User: What surface of the target, a phage protein from Pseudomonadota, does this antibody Fv cover?

Target: MNKKPPKSYMSEEEREKLRARGISQNNIYVFESRAADKANDDKTSWEWLAMAELPAPALLGLKKRCGAQFIRDMGFPTRRADAEYGQDWLDRDIIIASVPF

Starting Fv: VH: EVQLVQSGAEVKKPGASVKVSCKASGYDFTLHDIHWVRQAPGQGLEWIGYIIPNDGDTTYRRKFQGRVTMTADTSTSTVYMELSSLRSEDTAVYYCARGNPLFGKLDYWGQGTLVTVSS VL: DVQVTQSPSSLSASVGDRVTITCRSSQSSLDFFGDDALSWYLHKPGKAPQLLIYEASTRASGVPDRFSGSGSGTDFTLTISSLQPEDFATYYCQQDYDNIYTFGQGTKVEIK

Reply: It covers a mostly helical face, where hydrophobic W46, L49 and F70 lie among charged R34, D37, D42 and R65. All structures and binding outcomes here are computed predictions, not assay measurements.

Binder residues are marked heavy or light, and the rest are the target's. Numbering runs sequentially along each chain. Each variant is built on, and compared with, the best design so far, the incumbent.

User: What does heavy H32->K/heavy Y50->W/light Y54->R do to binding?

Reply: It weakens predicted binding. In the incumbent, heavy H32 hydrogen-bonds to D42, light Y54 hydrogen-bonds to D37, and heavy Y50 grazes R65. The variant cannot be placed reliably, and no single mutation can be blamed.

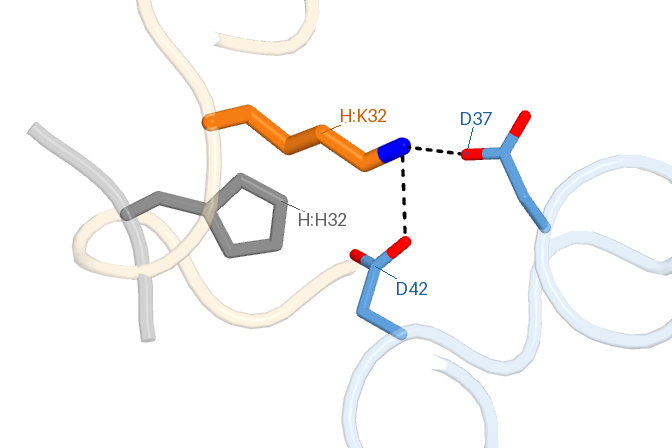
Heavy H32->K near D37 and D42, with the old side chain gray, the new one orange and target residues blue. The close-ups each come from a single predicted structure, whose polar contacts are dashed; some don't hold up in repeat predictions, and the text doesn't count them.

User: What does light T58->Q/light N99->W do to affinity?

Reply: It reduces predicted affinity. Light T58 in CDR-L2 skims K38, while light N99 in CDR-L3 rests against R65 and hydrogen-bonds to it. Tryptophan may be too bulky there, but the new arrangement is uncertain.

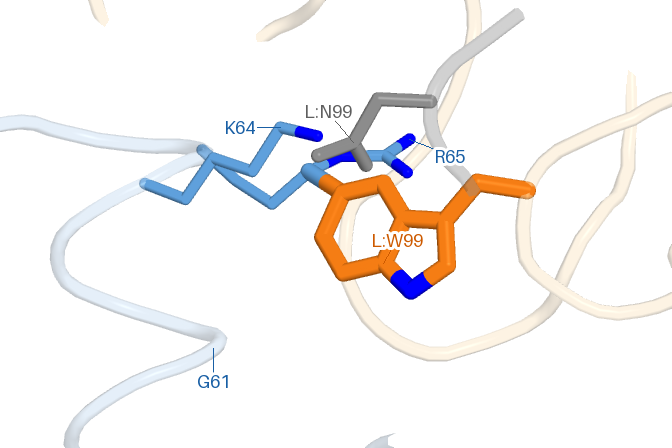
Light N99->W with G61, K64 and R65.

User: Would light F33->D count as affinity-maturing?

Reply: No, modelled affinity erodes. This CDR-L1 ring lies against V30 and R34. Aspartate could in principle pair with arginine, but no dependable pose emerges, suggesting that the ring's packing matters more.

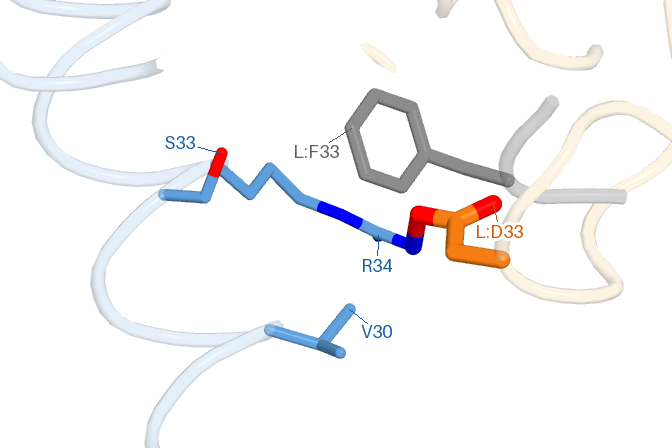
Light F33->D with V30, S33 and R34.

User: Does light G34->I impair binding?

Reply: Yes, predicted binding is impaired. This CDR-L1 glycine only brushes F101. A branched side chain might crowd or strain the loop, though the variant's placement is too uncertain to tell.

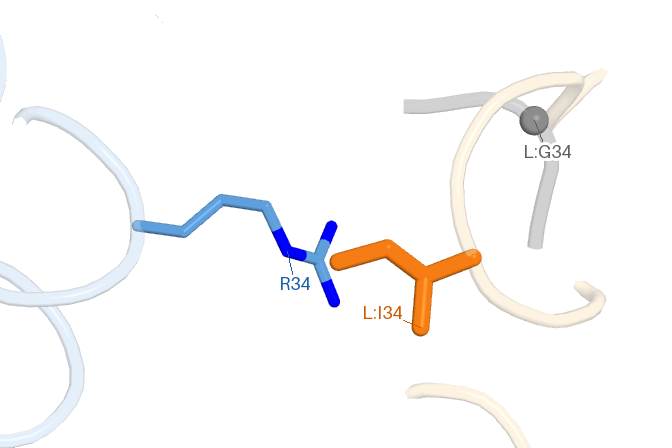
Light G34->I near R34, overlaid on the earlier design's pose.

User: How does heavy H35->Q affect binding?

Reply: Predicted binding holds about steady, so the starting design remains the incumbent. The CDR-H1 histidine has no consistent target contact, and glutamine only just reaches R65.

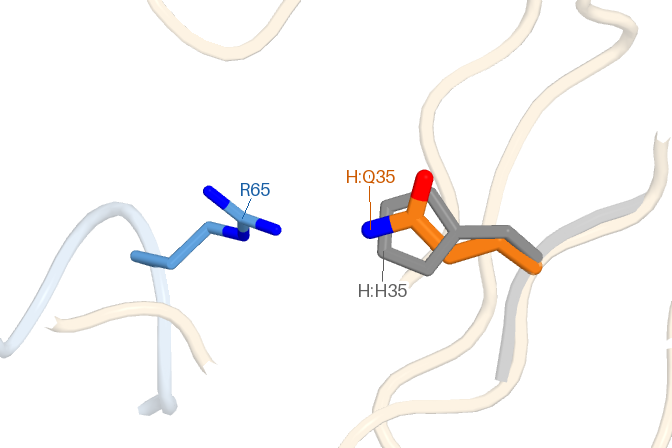
Heavy H35->Q with R65.

User: What happens to affinity with heavy L31->G/light D98->N?

Reply: Predicted affinity rises, and both mutations carry forward. Heavy L31 in CDR-H1 presses against K43, W46 and F70, whereas glycine merely skims W46, C66 and F70. Meanwhile, heavy H32 gains a hydrogen bond to W46 and light S61 meets N40, so the Fv may settle differently. Light position 98 makes no steady contact either way, and neither mutation can take sole credit.

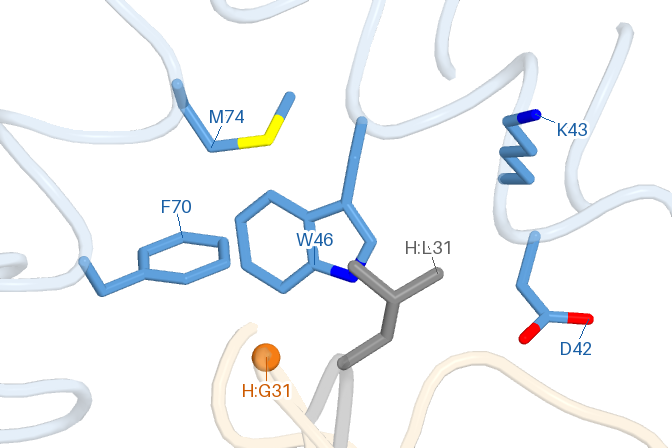
Heavy L31->G with D42, K43, W46, F70 and M74.

User: Is light L30->F/light D31->N/light N99->G an affinity-maturing change?

Reply: Yes, computed affinity matures, and this becomes the incumbent. Light positions 30 and 31 remain in glancing contact around P100 and F101. Light G99 gives up the hydrogen bond and packing with R65, and the bonds from heavy H32 to W46 and heavy Y108 to N40 also disappear. These contacts do not explain the gain.

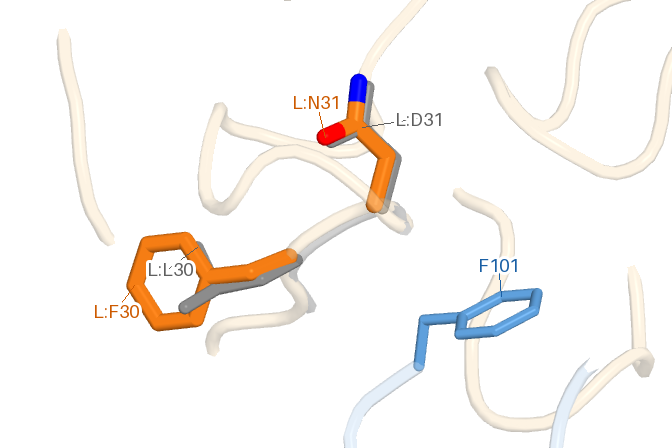
Light L30->F/light D31->N with F101.

User: Does heavy N100->Y/heavy K105->Y impair binding?

Reply: Yes, predicted binding suffers severely. In CDR-H3, heavy N100 grazes W46 and heavy K105 forms a salt bridge with D37. The variant has no trustworthy pose, plausibly because two tyrosines add bulk while removing that positive charge.

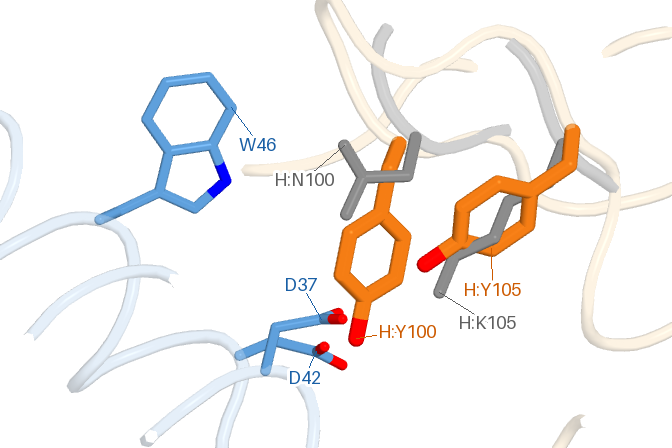
Heavy N100->Y/heavy K105->Y with D37, D42 and W46, overlaid on the earlier design's pose.

User: What does heavy I52->Y do to binding?

Reply: It greatly weakens predicted binding. This CDR-H2 isoleucine nestles against R65 and C66. The longer, rigid tyrosine may not fit that space, though its contacts cannot be assigned.

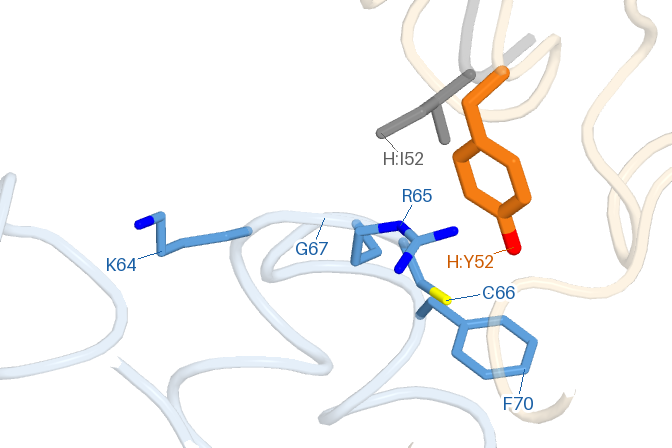
Heavy I52->Y with K64, R65, C66, G67 and F70.

User: How does heavy F103->W/light Y54->E affect affinity?

Reply: It sharply reduces expected affinity. Both original residues engage D37, heavy F103 by packing and light Y54, in the framework, by a hydrogen bond. Glutamate could repel D37 and tryptophan could crowd it, but no reliable structure confirms either.

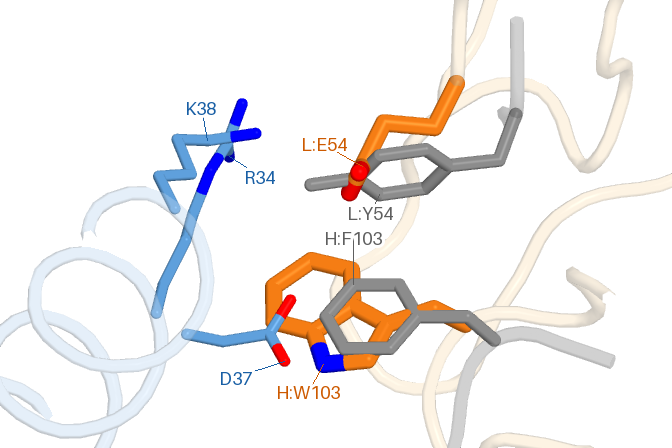
Heavy F103->W/light Y54->E with R34, D37 and K38.

User: Would heavy D33->N mature affinity?

Reply: Yes, predicted affinity improves, and the mutation is kept. The CDR-H1 aspartate forms a salt bridge with R65 in the starting design but hardly reaches it in the incumbent. Asparagine hydrogen-bonds to the R65 backbone, probably because its amide can donate to a carbonyl, which aspartate cannot. Heavy I52 also gains contact with G67, while light F32 loses L62.

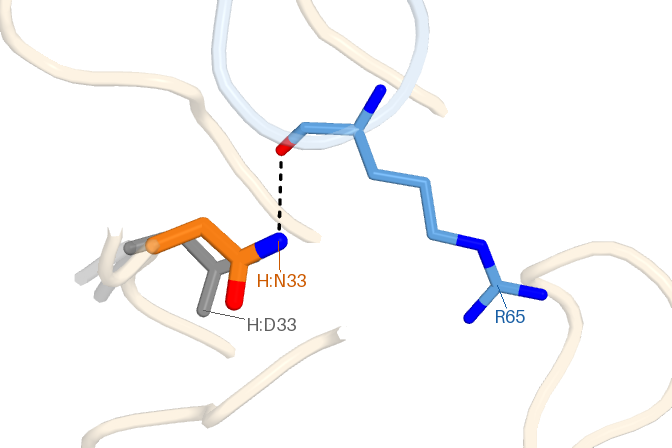
Heavy D33->N with R65.

User: Is binding impaired by heavy G31->V/light Y54->K/light E55->M?

Reply: Yes, modelled binding is far weaker. Heavy V31 sits more firmly on F70 than glycine does. Light K54 replaces tyrosine's hydrogen bond to D37 with a salt bridge, plus hydrogen bonds to the D37 backbone and N40. Light M55 leans on K38 but forfeits the salt bridge to R34, and heavy H32 loses its packing against D42. Those losses may outweigh the gains, though the three mutations cannot be separated.

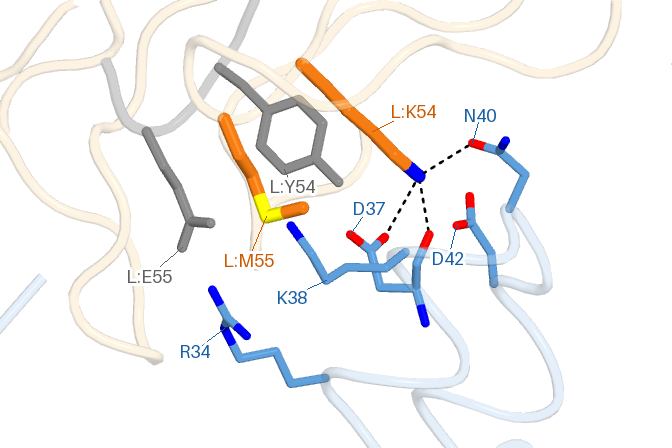
Light Y54->K/light E55->M with R34, D37, K38, N40 and D42.

User: What does heavy L102->F do to binding?

Reply: It weakens predicted binding drastically. Both side chains reach from CDR-H3 to W46 and L49. Light F32 trades L49 for A58, heavy F103 gains R34, and heavy Y50 bonds to the K64 backbone. The larger ring may displace its neighbors, but the contacts do not account for so large a drop.

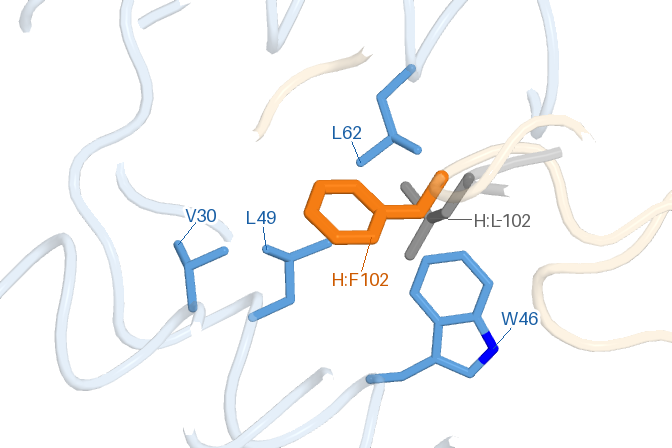
Heavy L102->F with V30, W46, L49 and L62.

User: What does heavy L102->V/light G99->E do to affinity?

Reply: It lowers computed affinity steeply. The shorter valine keeps W46 but loses L49. Where light G99 only brushes R65, glutamate lies along K64 and R65 and forms a salt bridge with K64. That charge pair may not repay the lost hydrophobic contact, although either mutation could be responsible.

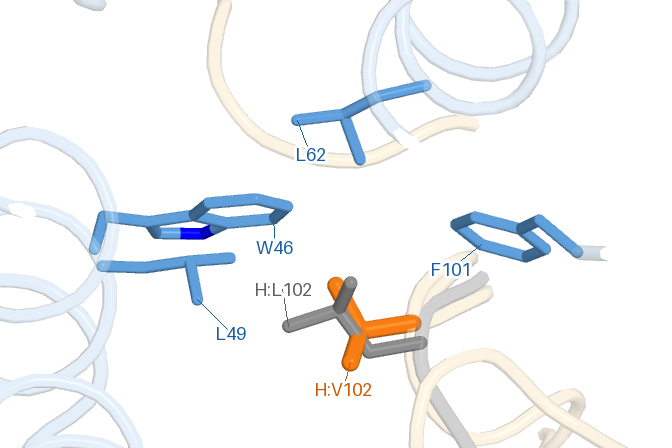
Heavy L102->V with W46, L49, L62 and F101.

User: Would heavy T30->L/heavy Y50->W be considered affinity-maturing?

Reply: Yes, predicted affinity matures, making this the incumbent. Heavy T30 rests on F70, and leucine extends that contact to K43 and W46. Heavy Y50 skims K64 and R65, whereas tryptophan settles against R65, a pairing that suits arginine's flat, charged group. Heavy D55 gains a hydrogen bond to the Q69 backbone, while heavy N33 loses its bond to R65 and heavy P101 its packing on W46. Better packing at either mutated site could explain the gain.

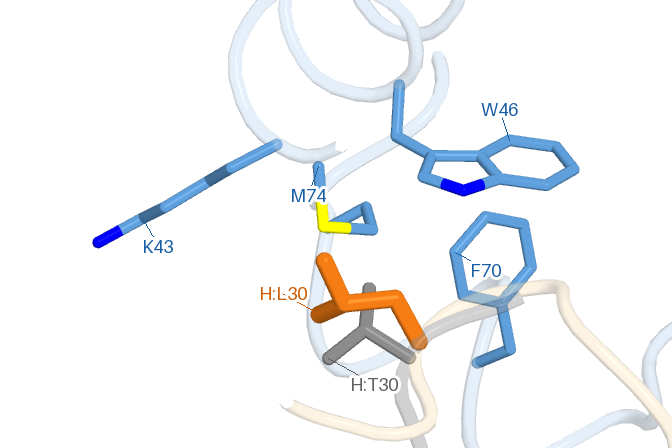
Heavy T30->L with K43, W46, F70 and M74.

User: Does heavy G31->M impair binding?

Reply: Yes, predicted binding is impaired, and the incumbent stands. Unlike the scarcely engaged glycine, methionine covers K43, W46, F70 and M74, and its backbone hydrogen-bonds to W46. Heavy N33 and heavy N54 gain contacts too, but heavy L30 loses K43, W46 and F70. The neighboring side chains appear to compete for one patch.

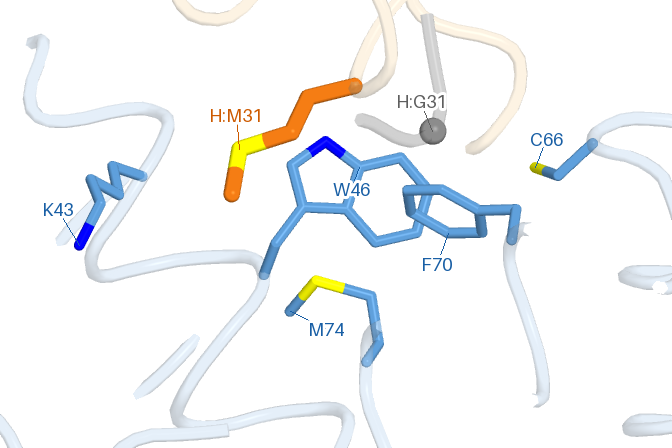
Heavy G31->M with K43, W46, C66, F70 and M74.

User: Which design is best overall?

Reply: It is the one carrying heavy T30->L/L31->G/D33->N/Y50->W and light L30->F/D31->N/D98->N/N99->G. It is predicted to bind far better than the start, with a confidently modelled interface.

Final Fv: VH: EVQLVQSGAEVKKPGASVKVSCKASGYDFLGHNIHWVRQAPGQGLEWIGWIIPNDGDTTYRRKFQGRVTMTADTSTSTVYMELSSLRSEDTAVYYCARGNPLFGKLDYWGQGTLVTVSS VL: DVQVTQSPSSLSASVGDRVTITCRSSQSSFNFFGDDALSWYLHKPGKAPQLLIYEASTRASGVPDRFSGSGSGTDFTLTISSLQPEDFATYYCQQDYNGIYTFGQGTKVEIK

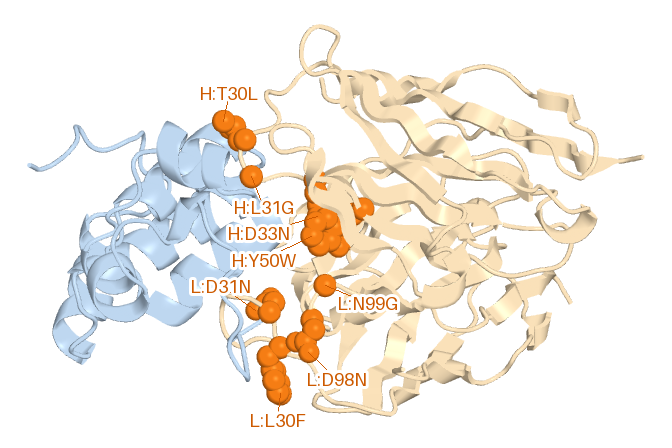
The final complex, with the target pale blue, the binder pale orange and side chains that differ from the start as orange spheres.

User: What does this target want from a binder?

Reply: The predictions favor hydrophobic side chains of well-matched size: leucine at heavy 102 against W46 and L49, isoleucine at heavy 52 beside C66, and phenylalanines at light 32 and 33 over L49 and V30. The K43, W46 and F70 patch is best served by leucine at heavy 30 with glycine next to it.

Around these, the favored design matches charges. Light D35 and light E55 pair with R34, heavy K105 with D37, heavy R98 with D42, and light D96 with R65. Light Y54 adds a hydrogen bond to D37, and heavy W50 gives R65 an aromatic partner, with neutral asparagine favored nearby at heavy 33.

The predictions argue against aromatic replacements at heavy 52 and 102, aspartate at light 33, and bulk at light 34 or heavy 31. Variants that put a charge at light 54, or remove one from light 55 or heavy 105, also fare worse, though always alongside other mutations. An added contact is worth judging by what it displaces.